Engineer: The target is a glyoxalase-like domain-containing protein from unclassified Chloroflexota, possibly just one domain of it. The binder is an antibody Fv.

Target: MSLKLSSIVLDCHDPQKLSEFWSAAIGYNVTGVFNQYVVLNDPSRQGPALILQGVAEPRTGKNRMHWDWLAPSAEEQQAEIARLEELGATRVSELHEMGIQWCVMQDPEGNEFCVAAH

Starting design: VH: EVQLVESGAEVKKPGASVKVSCKASGYTSSMNQMHWVRQAPGQRLEWMGWITNNGSSTKYSQKFQDRVTITRDTSASTAYMELSSLRSEDTAIYYCARTRDVSLADLGKFYYNYIAYWGQGTLVTVSS VL: QSALTQPASVSGSPGQSITISCTGTSSDIGNNDNVSWFQQHPGKAPKLMLYDVSKRPSGVSSRFSGSKSGNTASLTISGLQAEDEADYYCSSFTNSAKTVFGGGTKLTVL

Modelled complex:
Amino acid sequence: MSLKLSSIVLDCHDPQKLSEFWSAAIGYNVTGVFNQYVVLNDPSRQGPALILQGVAEPRTGKNRMHWDWLAPSAEEQQAEIARLEELGATRVSELHEMGIQWCVMQDPEGNEFCVAAH
Amino acid sequence: EVQLVESGAEVKKPGASVKVSCKASGYTSSMNQMHWVRQAPGQRLEWMGWITNNGSSTKYSQKFQDRVTITRDTSASTAYMELSSLRSEDTAIYYCARTRDVSLADLGKFYYNYIAYWGQGTLVTVSS
Amino acid sequence: QSALTQPASVSGSPGQSITISCTGTSSDIGNNDNVSWFQQHPGKAPKLMLYDVSKRPSGVSSRFSGSKSGNTASLTISGLQAEDEADYYCSSFTNSAKTVFGGGTKLTVL
């Protein structure tokens, strides 16, 4: 017997507003809004659901987990970062390690995520 | 089986407000949305907004957001739509419409939110 | 928010098939399977005929089918019957968590 990944839950202040960013950023659809939850699903049915959960607690520091997202190509990484900034993300830092270029970003609520390219 | 029963017809003067109720019957899970949709005589369906079953979230059409308030009384399984500053063009049938129920165990399963049940409609007439 | 585009009317004879189109944006239709179809007879509330593009709720005849290609969803009614004469609306639940309706299509059975 083993556990299976069902979904990823991201606590946030304004799940409806944050869903607009993530839907546009990763191409997920809003498939439901139920109580404090906004549910986003991958239309290709390949990735896990993202559930945005409204909570009263403010964010107090760096998230202990974050997503790493792969840009479509090395050539397109900077264009993707610029597109995400237009959607409301913030560029935090860049680093290059082991032949991989990463850009650390924050979503509109300050949750960290990375955009990688090789 | 889910049944939605709306309050009776209303006649109002321009500038007044109207509050329409929609009572759900039958046992259901705790997670759904109640929508409000209106239809002027001979015209298309026009979405006004929704409220979640527990009342925690709302969404409004931009056209109506300054004049519509959607609320609910969870203890009475009743939703309300209030439209203020009425004009003659607000004469319409006002429907409540509810999505299917989703249980907490179903969150993250891939399926779509859709309207499944409709009330009988409430005629609101605005005449000077 | 933009409305979905439907033809104003369609007609057909008993026994024929007809198709009603519903065109929107890529975000509202093309890349979004949260598409529903409603039937409305005069003086009656709408009734759900299809959801998720092509799924039928219990009690809806298999004569009603749905599909999507590009930015256009379609409702097809086969074996057309007199009681199918009604108005038909498509809707989408958008990524902004709003519902948009099409303008409606009046189906006449000749």

What is the site like?

Analyst: It centers on strands and a connecting loop, from N29 to N41, flanked by helix residue Q16 and loop residue R45. Unprefixed residues belong to the target; H: and L: mark the binder's heavy and light chains, each numbered sequentially. Heavy-chain loops gather around F34 and Y37, while the light chain hydrogen-bonds to N29 and V30. Every structure and binding outcome here comes from computation, not experiment.

Engineer: Each variant is compared with the reference, the best design so far. What does H:G108->P do in CDR-H3?

Analyst: It is predicted to stabilize the complex and becomes the reference. Both residues only graze N41, A49 and I51, with proline reaching toward S6 and S7 instead of V39. Elsewhere, H:L107 gains packing against V39 and L:N31 against P43. Proline restricts the backbone, so it may hold the loop in a useful shape.

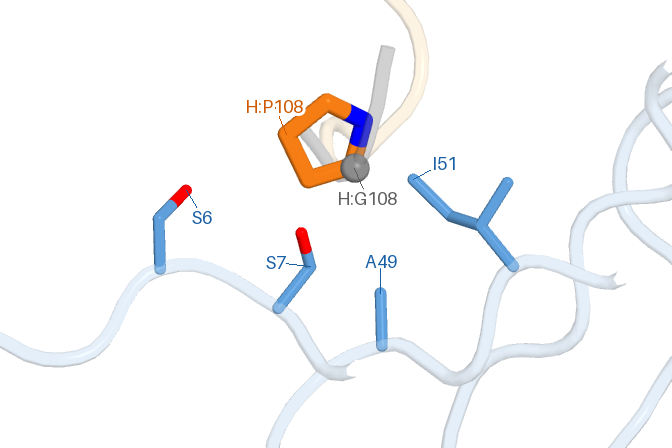
H:G108->P beside target S6, S7, A49 and I51, with the old residue gray, the new one orange and the target's blue. Only one of the repeated predictions is pictured each time, with dashes for its possible hydrogen bonds; the text follows the consensus of the predictions, so the two can differ.

Engineer: And the neighboring substitution, H:K109->G?

Analyst: Predicted binding is about the same, so lysine stays. It only brushes T31 and N41, whereas glycine hydrogen-bonds to N41 through its backbone, and H:P108 settles against S7 and I51. The long, charged side chain seems to contribute little.

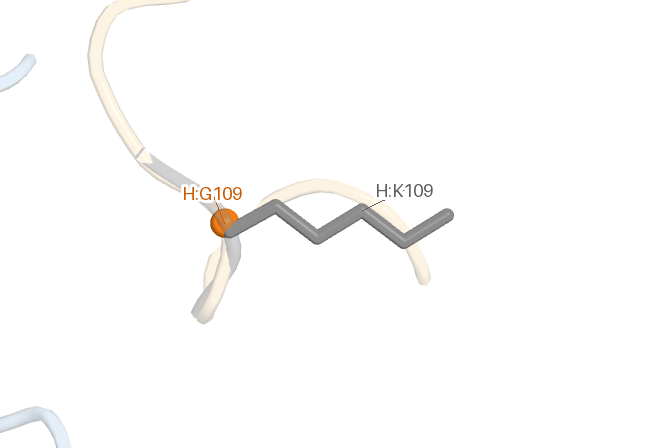
H:K109->G, with no target residue close enough to draw.

Engineer: What about L:F93->L in CDR-L3?

Analyst: This variant is predicted to bind more weakly. Leucine trades faint contacts with V30 and G32 for packing against T31. H:N113 shifts its hydrogen bonding from V33 to T31, while H:M31 loses N35 and L:N31 loses P43. The aromatic ring may help position the surrounding loops.

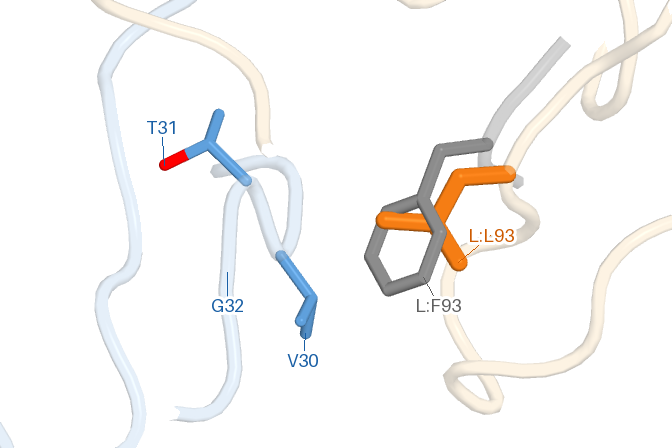
L:F93->L with target V30, T31 and G32.

Engineer: How does L:N95->D fare in the same loop?

Analyst: It is predicted to destabilize the complex. Asparagine hydrogen-bonds to S23 and the V30 backbone; aspartate loses both bonds, though it still rests against N29. The shapes are similar, but aspartate lacks the amide's hydrogen-bond donor, which probably matters here.

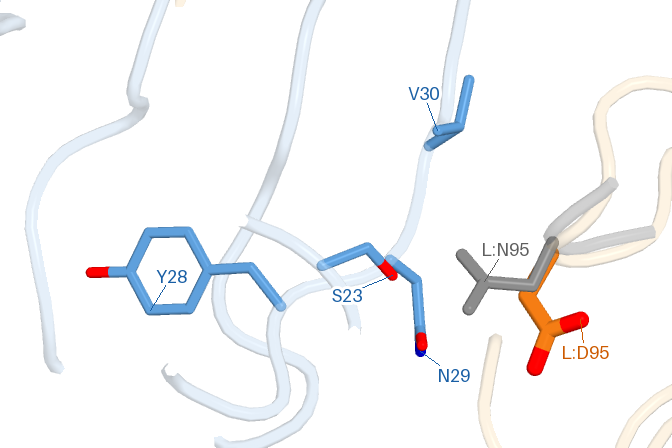
L:N95->D with target S23, Y28, N29 and V30.

Engineer: Back in CDR-H3, what follows from H:V102->Y?

Analyst: Weaker binding is predicted. Either side chain lies against F34, so the larger ring finds no new partner. H:N113 gains a backbone bond with T31, but H:M31 loses its packing against N35. Compact valine may fit better among the residues crowded around F34.

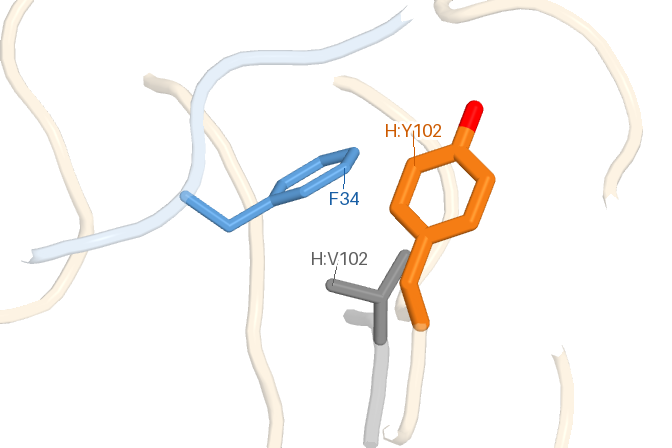
H:V102->Y with target F34.

Engineer: What does H:S57->P do in CDR-H2?

Analyst: It leaves predicted stability essentially unchanged and is not kept. Serine skims Q16, V33 and N35, while proline sits more firmly against Q16 and N35. However, H:S56 loses its hydrogen bond to the N35 backbone, perhaps cancelling the gain.

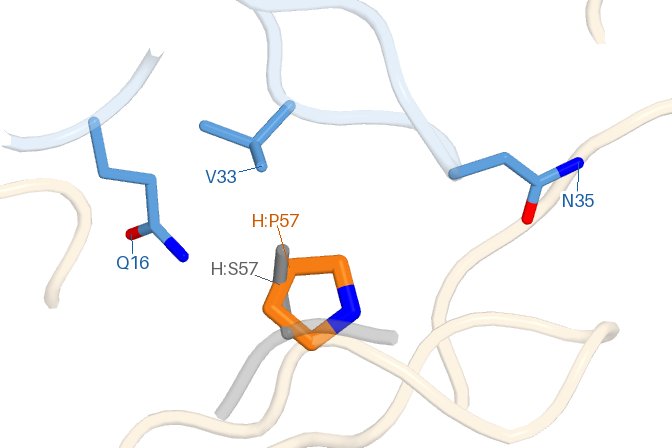
H:S57->P with target Q16, V33 and N35.

Engineer: And H:F110->M in CDR-H3?

Analyst: The variant is predicted to bind about as tightly as the reference, which stands. Methionine keeps phenylalanine's contact with N41 but gives up R45, which forms a salt bridge with L:D52. The ring appears replaceable.

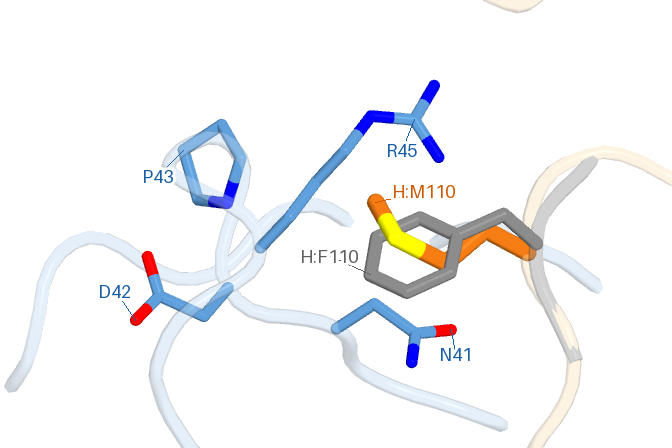
H:F110->M with target N41, D42, P43 and R45.

Engineer: What happens with H:S57->M?

Analyst: This one is predicted to bind more tightly, and it joins H:P108 in the reference. Where serine made only glancing contacts, methionine nestles against P15, Q16, V33, Q36, Y37 and V38. Its long, flexible, nonpolar side chain plausibly fills space between helix and strands that neither serine nor proline can reach.

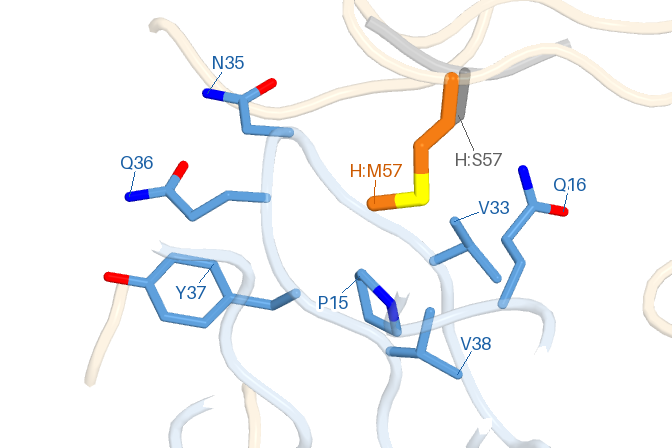
H:S57->M with target P15, Q16, V33, N35, Q36, Y37 and V38.

Engineer: What if a side chain goes entirely, as in H:F110->G?

Analyst: Predicted binding hardly moves, and the reference is unchanged. Packing against N41, D42 and R45 gives way to slight contact with T31 and N41, and H:K109 loses a backbone hydrogen bond to N41. Other residues may compensate: H:Y111 meets R45, H:P108 meets S7 and L:F93 meets T31.

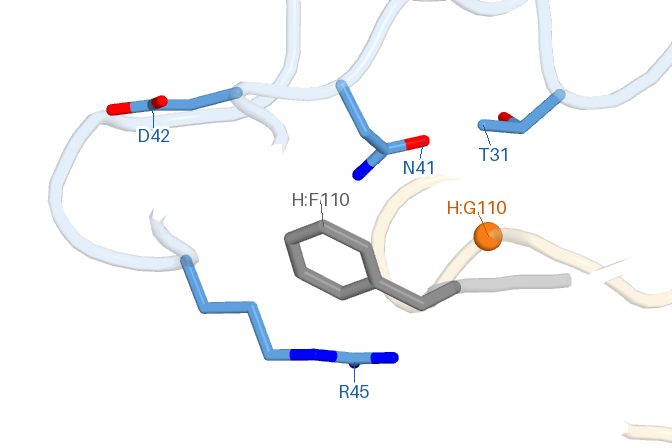
H:F110->G with target T31, N41, D42 and R45.

Engineer: And the pair H:L107->W/H:F110->G?

Analyst: Together they are predicted to be roughly neutral, so the pair is set aside. Tryptophan retains leucine's contacts with F34 and V39 but exchanges Y37 for I51, while glycine again sheds the ring's packing. H:K109 gains a backbone hydrogen bond to R45, but H:M31 loses N35 and Y37. The contacts seem to be redistributed without net benefit.

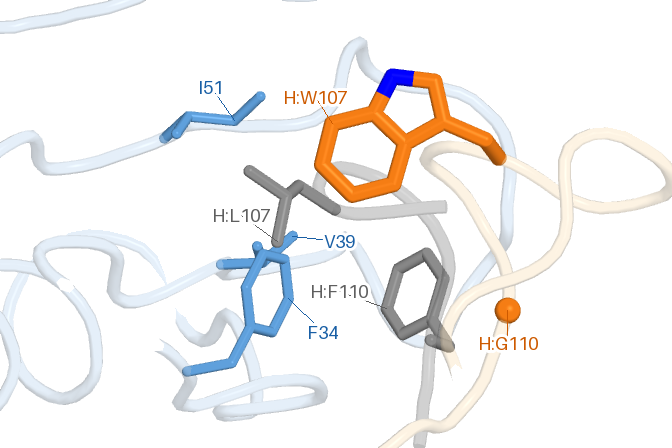
H:L107->W/H:F110->G with target F34, V39 and I51, the old binder laid onto the new pose.

Engineer: What about H:T52->Y/L:F93->L, across both chains?

Analyst: That is predicted to destabilize the complex greatly. In the reference, H:T52 lies against V33, F34 and N35, and L:F93 lightly touches V30, G32 and V33. The variant cannot be placed reliably, so its contacts are unknown. Tyrosine may be too bulky there, but the leucine was already unfavorable in an earlier background, and their shares cannot be separated.

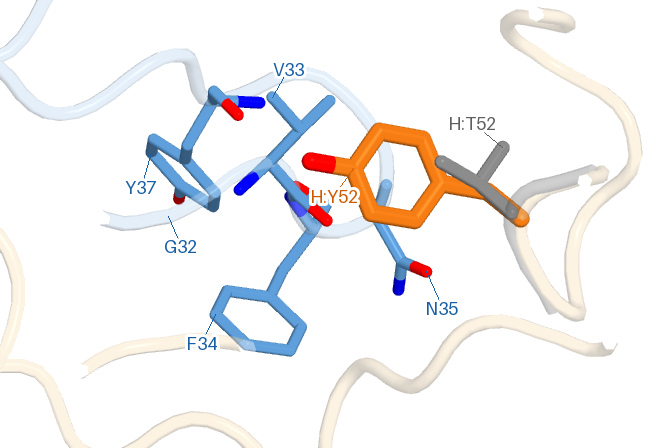
H:T52->Y with target G32, V33, F34, N35 and Y37, the variant laid onto the earlier design's pose.

Engineer: How does H:N113->D in CDR-H3 compare?

Analyst: It is predicted to bind more weakly. Asparagine contacts G32 and F34 and hydrogen-bonds to the V33 backbone. Aspartate keeps only F34 of these, adding a backbone-to-backbone bond with T31, and packing by H:M31, H:T52 and H:L107 thins. A negative charge may be costly to bury against this uncharged stretch.

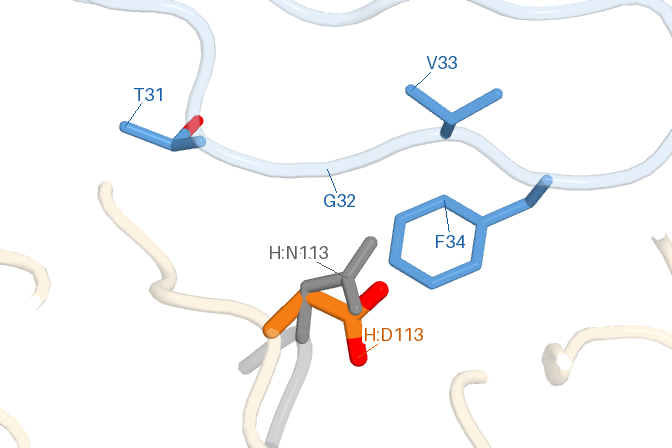
H:N113->D with target T31, G32, V33 and F34.

Engineer: What comes of H:T99->I/L:N31->Y, in CDR-H3 and CDR-L1?

Analyst: The prediction is a less stable complex. Isoleucine firms up threonine's marginal contact with F34, and tyrosine adds packing against N29 while preserving the backbone hydrogen bond to it. H:M31 does lose N35, but the contacts do not clearly explain the result or single out either substitution.

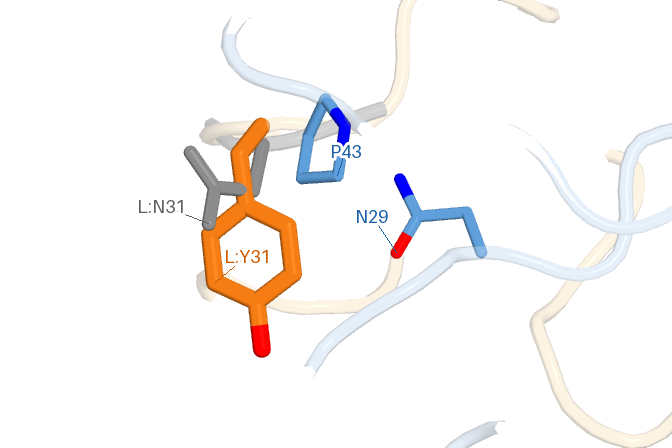
L:N31->Y with target N29 and P43.

Engineer: And two arginines, H:K59->R/H:Y111->R?

Analyst: They are predicted to destabilize the complex. In CDR-H2, H:R59 swaps lysine's hydrogen bond to Q16 for a salt bridge with E20. In CDR-H3, H:R111 loses most of tyrosine's contact with T31, while H:K109 loses its bond to N41 and H:F110 its packing against D42. The salt bridge apparently cannot offset these losses, though neither arginine is assessed alone.

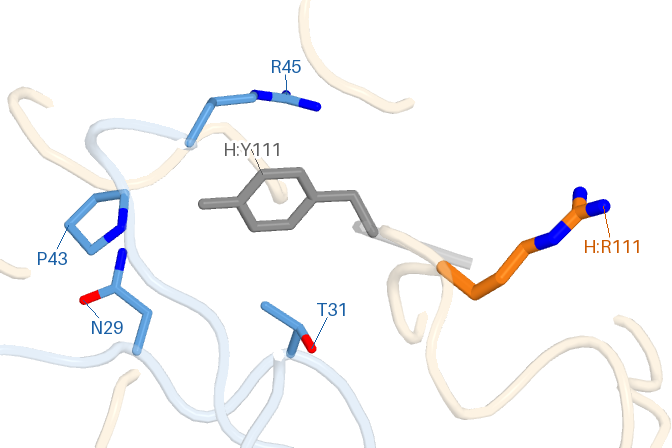
H:Y111->R with target N29, T31, P43 and R45.

Engineer: What about H:Q33->T/H:F110->G, in CDR-H1 and CDR-H3?

Analyst: The pair is predicted to stabilize the complex, and both enter the reference. Threonine keeps glutamine's hydrogen bond to the V33 backbone, while glycine again gives up the ring's packing. H:W50 gains contact with Q16, H:T99 with F34 and H:P108 with S7, although H:S30 loses N35, H:T52 loses V33 and H:M57 loses P15. Glycine alone was neutral, which suggests the shorter threonine lets the loops settle better, though it may need the glycine to do so.

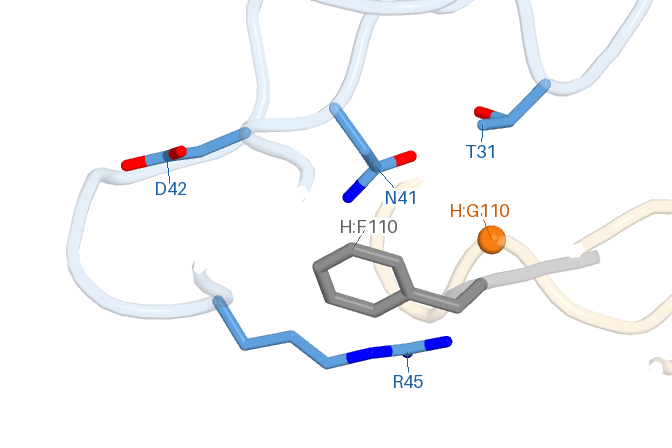
H:F110->G, one substitution of the pair, with target T31, N41, D42 and R45.

Engineer: What does L:T94->F do in CDR-L3?

Analyst: The variant is predicted to bind more weakly. Threonine just reaches V30, whereas phenylalanine finds no lasting target contact. Despite gains at H:S30 and L:F93, H:M31 loses N35, H:T99 loses F34 and L:N95 loses its hydrogen bond to N29. The ring may disturb the fit indirectly.

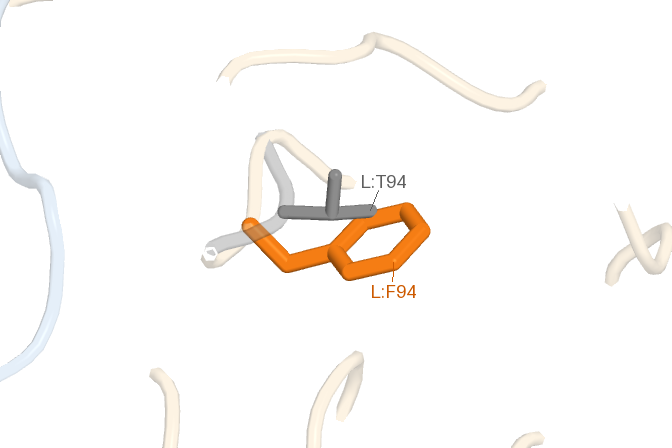
L:T94->F, with no target residue close enough to draw.

Engineer: Which design is best overall?

Analyst: The one carrying H:Q33->T/H:S57->M/H:G108->P/H:F110->G, which is predicted to bind far more tightly than the start, with a confidently modelled interface.

Final design: VH: EVQLVESGAEVKKPGASVKVSCKASGYTSSMNTMHWVRQAPGQRLEWMGWITNNGSMTKYSQKFQDRVTITRDTSASTAYMELSSLRSEDTAIYYCARTRDVSLADLPKGYYNYIAYWGQGTLVTVSS VL: QSALTQPASVSGSPGQSITISCTGTSSDIGNNDNVSWFQQHPGKAPKLMLYDVSKRPSGVSSRFSGSKSGNTASLTISGLQAEDEADYYCSSFTNSAKTVFGGGTKLTVL

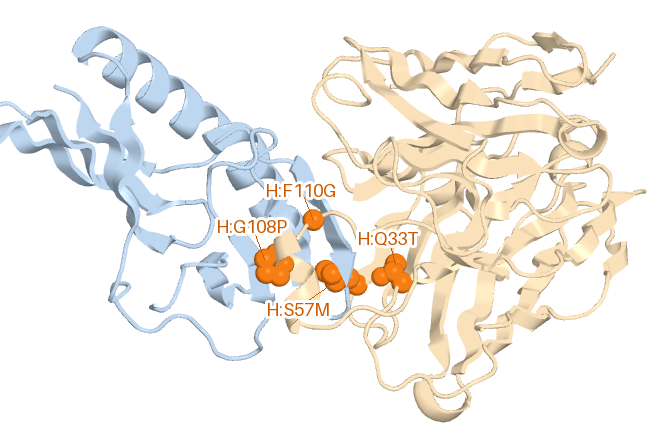
The whole final complex, with the target pale blue, the binder pale orange and side chains that differ from the start as orange spheres.

Engineer: So what does this target want from a binder?

Analyst: The predictions favor moderately sized, mostly nonpolar side chains around F34 and Y37, supplied by H:M31, H:T52, H:T99, H:V102, H:L104 and H:L107. They also favor a long, flexible hydrophobic residue at H:57, reaching Q16 and V38 alongside H:W50's contact with Q16 and V33, and proline at H:108 against S7 and I51. A short hydrogen-bonding residue suits H:33, at least with glycine at H:110, a position that also tolerates phenylalanine or methionine.

Along N29 to F34, neutral amides at L:95 and H:113 are preferred to aspartate, and phenylalanine at L:93 to leucine. The predictions discourage new aromatic bulk at H:102 and L:94, and possibly at H:52 and L:31, where the evidence comes only from pairs. An added contact or salt bridge is not enough by itself to predict tighter binding, so each substitution is best judged by what happens across the whole interface.